The binder covered a patch of a plasmid stabilization protein from Piscirickettsiaceae made up of hydrophobic strand residues, the loops beside them and a short helix near the C-terminus. It was a 66-residue minibinder with two helices.

Target sequence: MKIIYTKQAQIQLKEVKAFIAKDNPRAAKTHLLQIKSKIELLADLPFIGQINPILNKQSVRDWVVLGYKVIYKVSENQLVILAIYKNIDFDDSTLAENL

Starting binder: QNEDYEYNEEDKVIMRVINILIEQQKIWGRYLEEGKKIPKEEVIEILRELIKEALRIIENYEKKNQ

Here is the predicted structure of the unmutated complex.
């Protein structure tokens, strides 16, 4: 399965690297590579992430990778990384229940 | 050579919902860092109507593709 990063996801990866570099400049490249390596596992396990509770579509999933939320869409031959951003402990279940 | 993913119409609505959630998370993160209360009820009400409309549009695309 081919993994494709959207333009937004590519920009967000750069933001993640910059954020890590503020606290530990030497670790930023390594940590980013670890995040990308984990994302590549989705090619073999495309449904490992939870169904996104707000979008509630079988094909749109969340996976938390090393403290970052990855939102992706699964299609037959491709997996599209839609967004990558810092995972904050936010009560998505309360929001989903009120939709 | 630039390889950009081209959004279809359903993707555009999905990304609108995702970007609303990202912006909301940024706001909540600032409140948590400052030790302030999050105005959950007001935020949930505003987001509910926006997200319900987006989800309705996505459902219509799925029904057309049956």
């Amino acid at each position: 399965m081919k993994i494709i990063y959207t333009k937004q996801a590519q920009i967000q990866l750069k933001e993640v690297k910059a954020f890590i570099a503020k606290d530990n400049p030497r670790a930023a490249k390594t940590h980013l590579l670890q995040i990308k390596s984990k994302i590549e596992l989705l090619a073999d396990l495309p449904f490992i992430g939870q169904i996104n509770p707000i979008l509630n579509k079988q094909s749109v999933r969340d996976w938390v990778v090393l403290g970052y939320k990855v939102i992706y869409k699964v299609s037959e031959n491709q997996l599209v990384i839609l967004a990558i951003y810092k995972n904050i402990d936010f009560d998505d279940s309360t929001l989903a229940e009120n939709l | 050579q630039n390889e950009d993913y081209e959004y279809n119409e359903e993707d555009k609505v999905i990304m609108r919902v995702i970007n609303i959630l990202i912006e909301q998370q940024k706001i909540w993160g600032r409140y948590l860092e400052e030790g302030k209360k999050i105005p959950k009820e007001e935020v949930i009400e505003i987001l509910r109507e926006l997200i319900k409309e987006a989800l309705r549009i996505i459902e219509n695309y799925e029904k057309k593709n049956q």

All structures and binding outcomes here were computational predictions, and none was measured. Substitutions always refer to the binder, and target residues are marked as such.

At the start, the binder's first helix laid I14, I18 and I22 across target L55, I71, L82 and Y85, while E10 and D11 formed salt bridges with target K57 and K73. The second helix met the target's C-terminal end. Each candidate was built on the best design so far and compared with it.

My guess from the modelling is that K52->H left binding about unchanged. Lysine had rested against target L99, whereas the shorter histidine only grazed it, so that contact seemed dispensable. The starting design stayed.

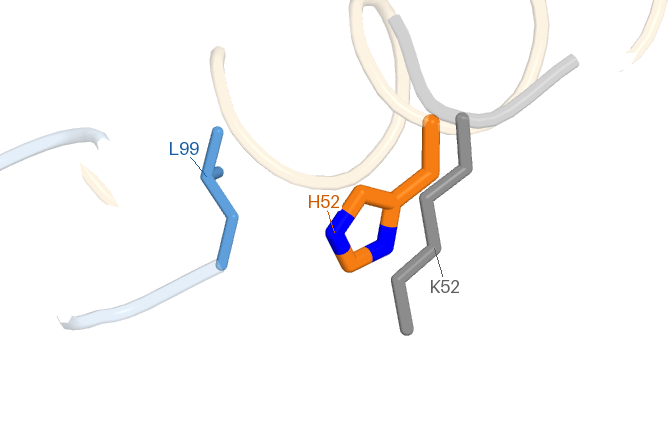
K52->H near target L99, with the old side chain gray, the new one orange and target residues blue. Each close-up shows one of several predicted models, with close polar atoms joined by dashes; the text goes by what most predictions agree on, which may be fewer bonds.

The predicted effect of D11->L/I58->F/E62->N was detrimental. No reliable binding pose emerged. D11 and E62 had paired with target K73 and K57, and neutral replacements cannot form salt bridges, although the bulkier F58 near target L55 could also have contributed.

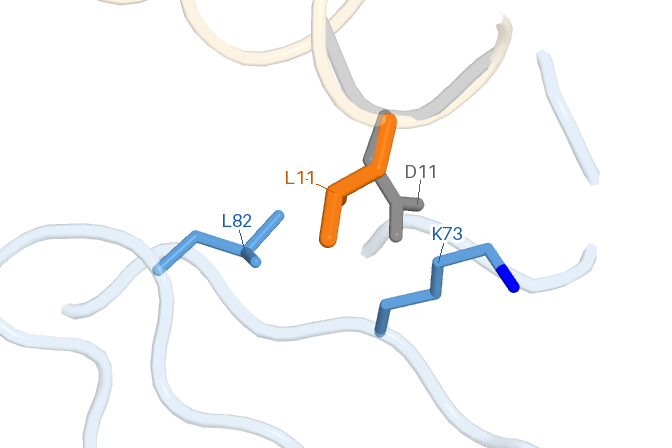
D11->L with target K73 and L82.

Here is the call for E10->M/L21->F/Q25->M: predicted binding was sharply down. The model could not place this binder with confidence either. Methionine could replace neither E10's salt bridge to target K57 nor Q25's hydrogen bond to the backbone of target K86, and phenylalanine added bulk where L21 had met target I54.

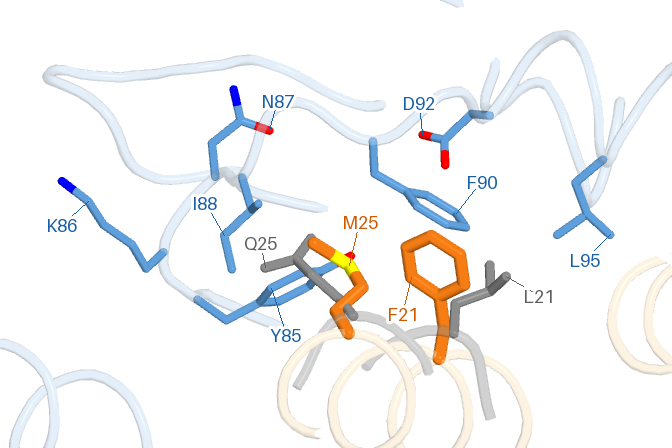
Q25->M and L21->F laid onto the earlier pose, with target Y85, K86, I88 and F90.

After I18->M, the modelled interface was plausibly much less stable. Isoleucine had nestled among target L55, I71 and L82, and with methionine the pose became uncertain. A long, flexible chain may have suited this hydrophobic site poorly.

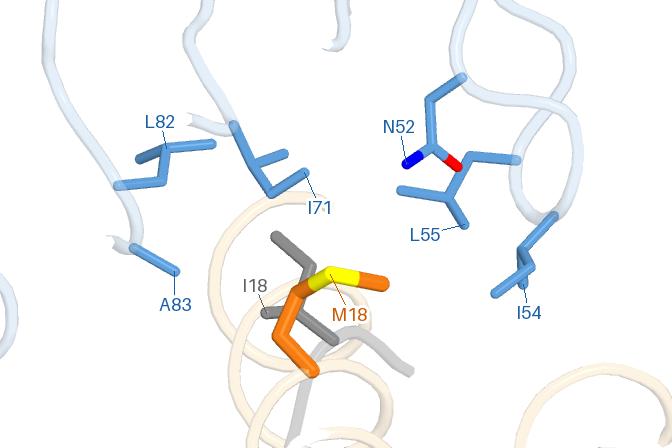
I18->M among target L55, I71 and L82.

My guess is that I18->L greatly strengthened predicted binding, and it became the best design so far. Leucine met the same three target residues with its branch one carbon farther out. Elsewhere, binder M15 reached target Q8, W28 reached target I88, and Q25 hydrogen-bonded to the backbone of target I88. Binder R48 lost target L99 and E62 lost its salt bridge, so the helices may have settled slightly differently.

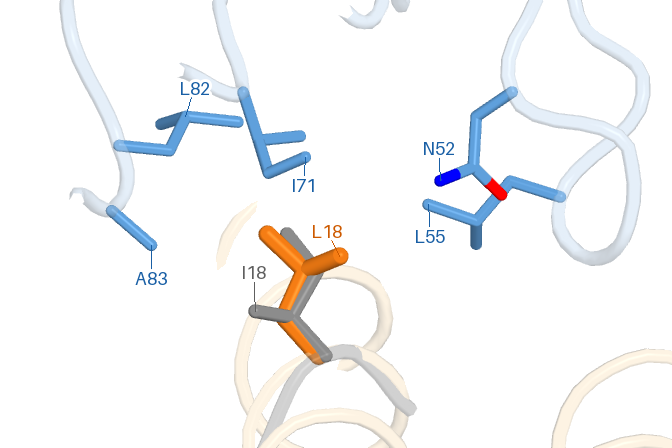
I18->L among target L55, I71 and L82.

The computed effect of Y7->S/E10->D/I51->K was strongly detrimental. K51 gained a salt bridge to target D92, but the shorter S7 and D10 no longer held target T6 and K57. Binder Q25 also lost its hydrogen bond to target I88. The new charge pair apparently could not compensate.

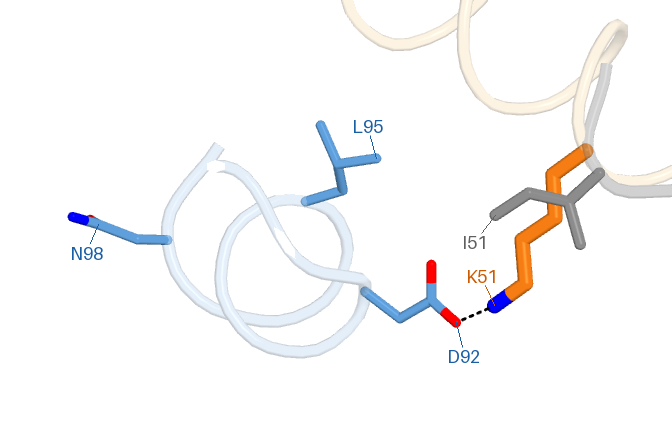
I51->K with target D92, L95 and N98.

For Y5->T/L18->H/Q25->K, the call was that predicted binding fell steeply. No dependable pose was found. The candidate removed a ring that had covered target I4, T6 and V80, put polar histidine into the hydrophobic site, and replaced the glutamine bonded to target I88. Any of these could have hurt.

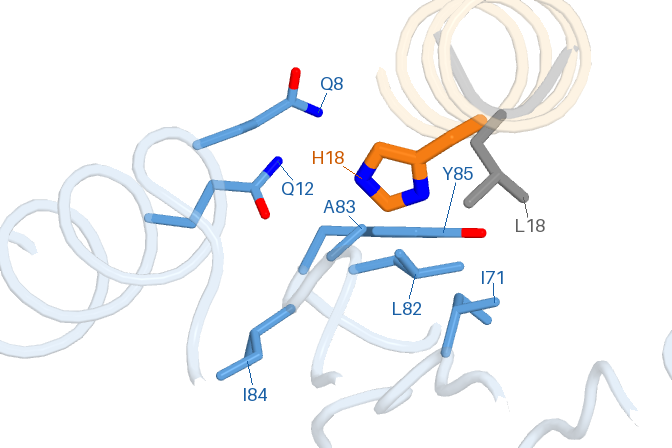
L18->H laid onto the earlier pose, with target I71, L82, A83 and Y85.

The modelled interface after I51->T was plausibly as stable as before. Isoleucine had only brushed target L95 and N98, which may explain why a smaller, more polar residue was tolerated. Threonine sat against target L99 and binder K40 paired with target D92, but the substitution was not kept.

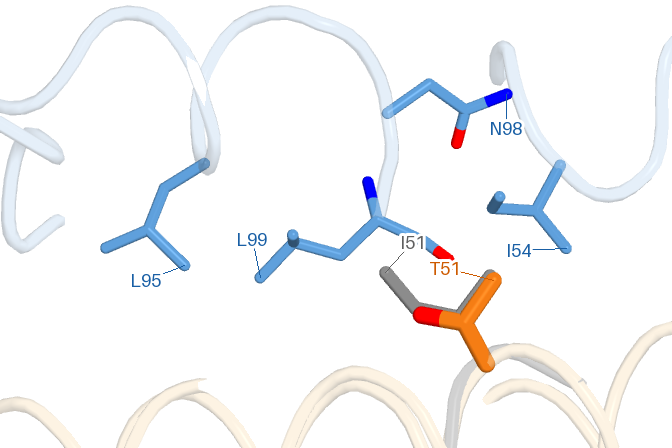
I51->T with target I54, L95, N98 and L99.

My guess is that L21->Y/L47->F/R48->V weakened predicted binding considerably. The contacts did not explain it: Y21 still met target I54, F47 kept target F90 and added L95, and V48 touched the target as lightly as arginine had.

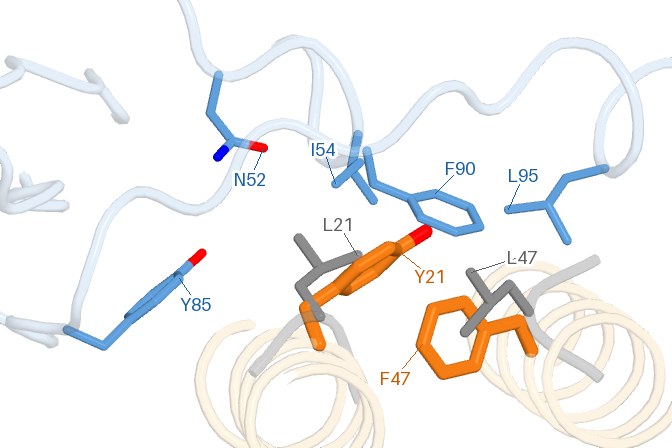
L21->Y and L47->F with target I54, F90 and L95.

The predicted effect of L32->A/I51->K/A54->L was very unfavorable. L54 made fuller contact with target I54, but A32 lost its light touch on target I88 and K51 only skimmed target L99. Binder Q25 lost its hydrogen bond to target I88, W28 left that residue, and L47 left target F90, suggesting a looser hold on that loop.

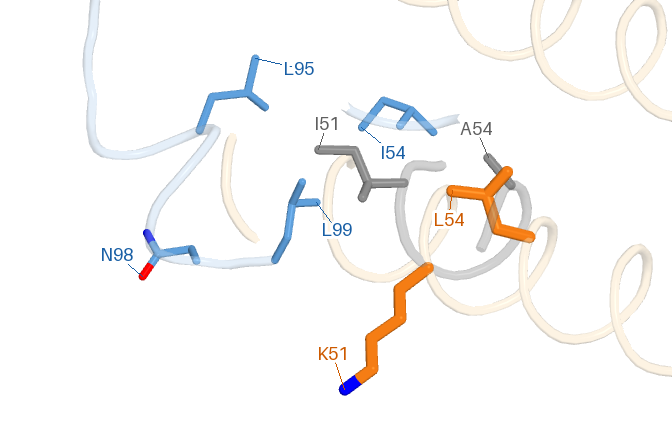
I51->K and A54->L with target I54, L95 and L99.

Here is the call for L55->Q: predicted binding was far down. The binder's leucine had leaned on target L99, while glutamine found no lasting partner. The pose shifted, bringing binder L32 to target F90 and K37 to target N98 as the same Q25, W28 and L47 contacts broke. A nonpolar residue here probably helped position the helices.

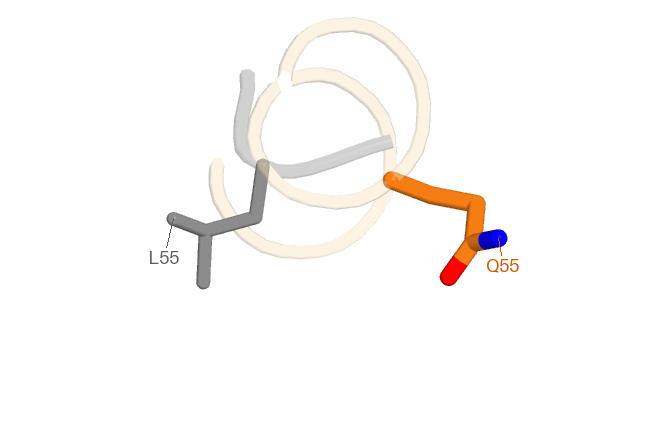
L55->Q, with the old binder laid onto the new pose.

After N8->S/L47->A/A54->T, the modelled interface was plausibly much less stable. S8 and T54 stayed in marginal contact with target K73 and I54, respectively. Alanine at 47 no longer reached target F90, and binder I58 came off target L55, so lost hydrophobic packing was a possible cause.

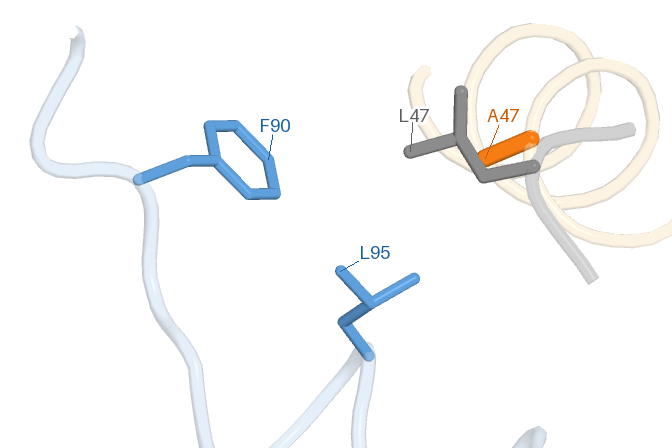
L47->A with target F90 and L95.

My guess is that D11->E/L18->F/Q25->N badly weakened predicted binding. The pose was unresolved. Glutamate kept the charge facing target K73 but lengthened it, phenylalanine may have crowded target I71 and L82, and asparagine may have fallen short of the backbone of target I88. Their effects could not be separated.

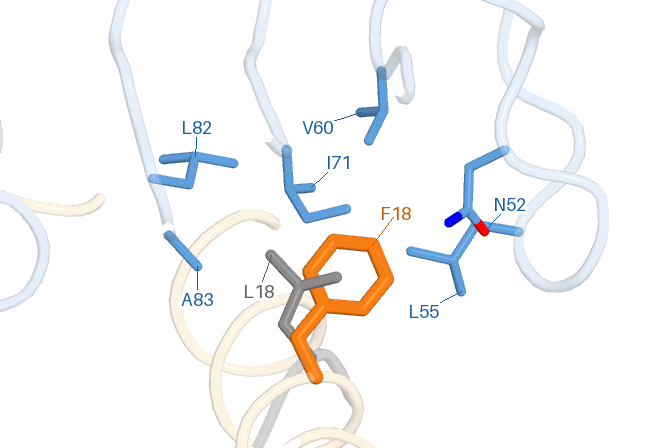
L18->F with target L55, V60, I71 and L82.

The computed effect of L47->A alone was detrimental. Alanine again gave up target F90 and only grazed L95, although binder I44 picked up target T94. This supported a need for a sizeable hydrophobic side chain at 47. The drop was milder than in the earlier triple substitution, so the other two probably contributed there.

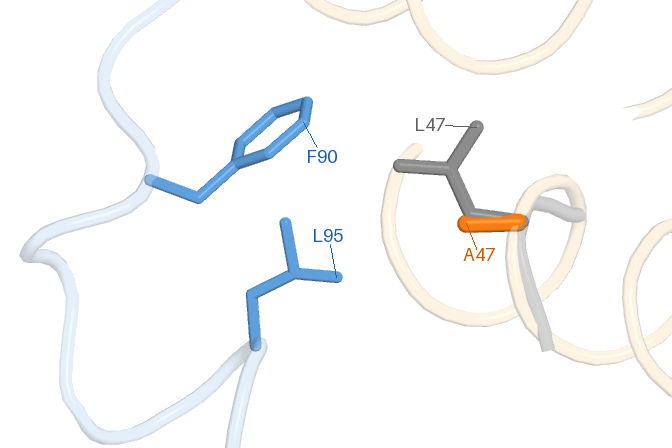
L47->A with target F90 and L95.

The call for I44->E was that predicted binding dropped sharply. Isoleucine had only lightly touched target L95, and glutamate made no stable contact. Yet the interface rearranged much as with L55->Q, losing the same Q25, W28 and L47 contacts. A charge may have disturbed packing between the binder's own helices.

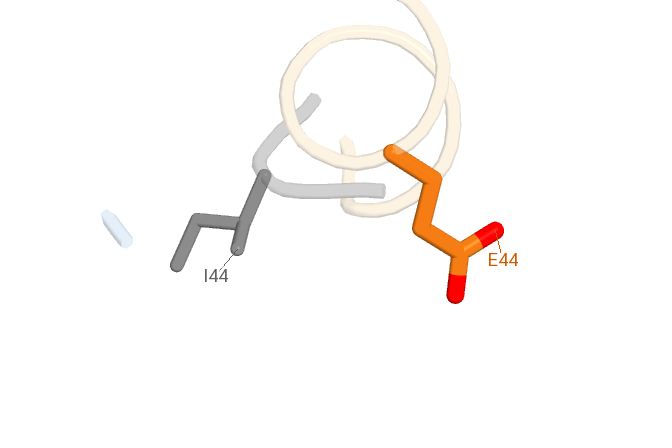
I44->E, with the old binder laid onto the new pose.

The modelled interface after Q1->N/L18->I/Y61->F was plausibly more stable, and this became the best design so far. The contacts offered no explanation. Positions 1 and 61 had no lasting target partner before or after, the restored I18 kept target I71 and L82 but not L55, and binder M15 lost target Q8. Since leucine had earlier beaten isoleucine, the gain could not simply be credited to the reversal.

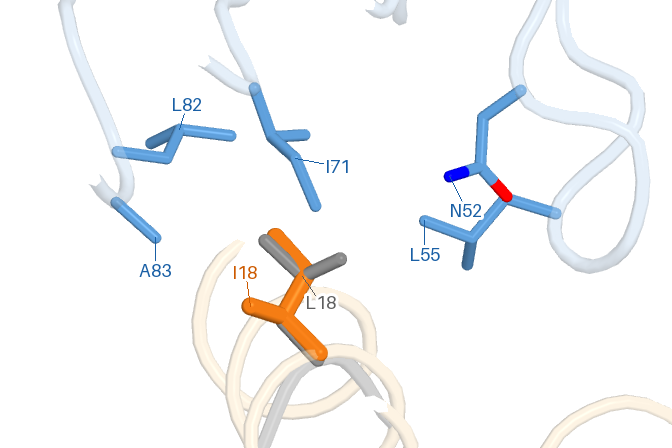
L18->I among target L55, I71 and L82.

My guess is that E3->S/Y7->F/L21->Q left predicted binding about level, so it was not kept. S3 stayed clear of the target, and F7 met target T6 as tyrosine had. Q21 retained target I54 and added a hydrogen bond to target N52, suggesting that this position could accommodate a polar group.

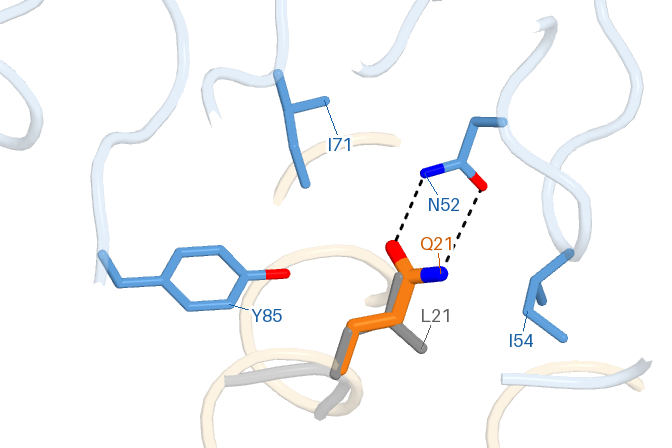
L21->Q with target N52, I54, I71 and Y85.

The predicted effect of E3->S alone was neutral, and it was also set aside. Glutamate had held no target residue and serine merely brushed target I4 and Y5, as might be expected at the rim. Binder I51 gained target L99 without evident benefit.

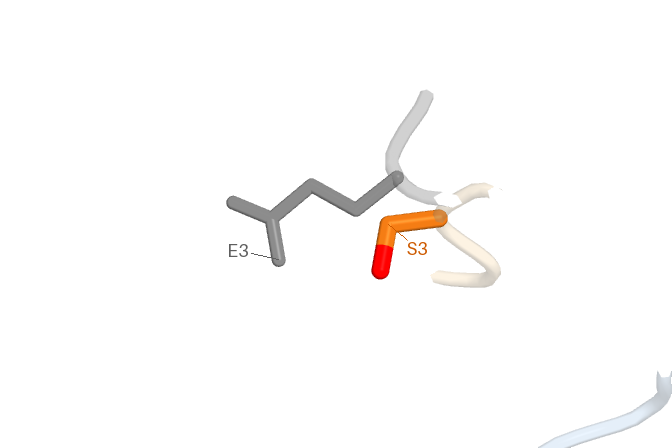
E3->S, with no target residue near enough to draw.

Here is the call for E3->S/E23->L/I51->T: predicted binding was flat. Positions 3 and 23 remained off the target, and position 51 traded a faint contact with target N98 for faint ones with target I54 and L99. Binder W28 reached target D91, but the best design so far stayed.

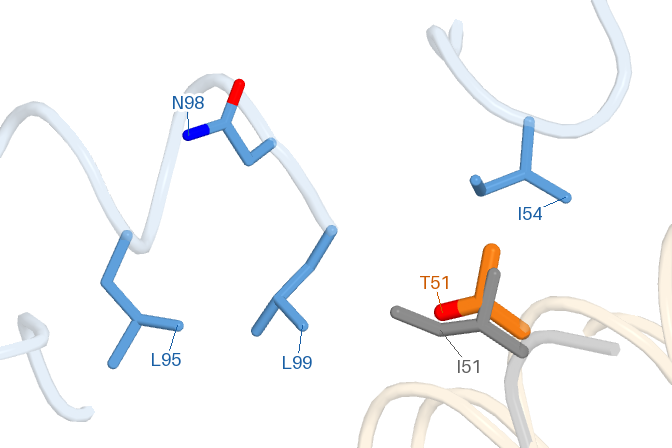
I51->T with target I54, L95, N98 and L99.

The overall best was the Q1->N/L18->I/Y61->F candidate, with a confidently modelled interface and much stronger predicted binding than the start. Because position 18 had returned to isoleucine, it differed from the start only by Q1->N/Y61->F. Neither residue held the target, so any benefit was presumably indirect.

Final binder: NNEDYEYNEEDKVIMRVINILIEQQKIWGRYLEEGKKIPKEEVIEILRELIKEALRIIENFEKKNQ

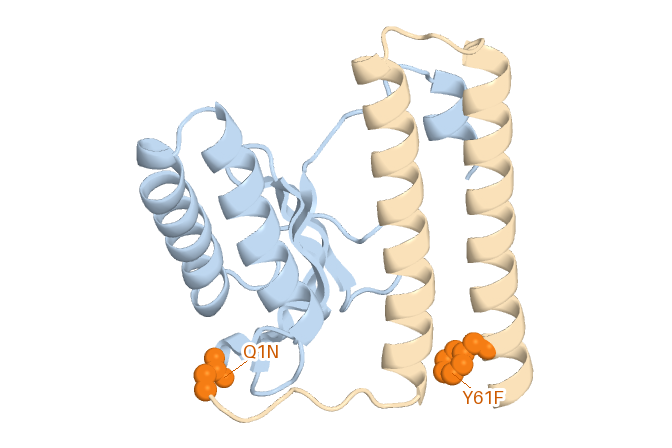
The final complex, with the target pale blue, the binder pale orange and side chains that differ from the start as orange spheres.

For this target, the predictions favored leucine or isoleucine at binder position 18 against target I71 and L82, surrounded by nonpolar I14, M15, V17 and I22. Binder W28 and L47 covered target I88, F90 and L95, with Q25 hydrogen-bonding to the neighboring loop backbone. Binder Y5 and Y7 lay on the target's N-terminal residues, and acidic E10 and D11 matched target K57 and K73. Every candidate altering Y5, E10, D11 or Q25 fared worse, though always with other substitutions present.

The predictions tolerated S3, T51 and H52, and Q21 in combination. They argued against methionine at 18, alanine at 47, glutamate at 44 and glutamine at 55, the last two suggesting that the second helix needed its nonpolar residues even where they made little target contact. Rings at 18 or 21 and lysine at 51 also looked best avoided, although these were tested only in combinations.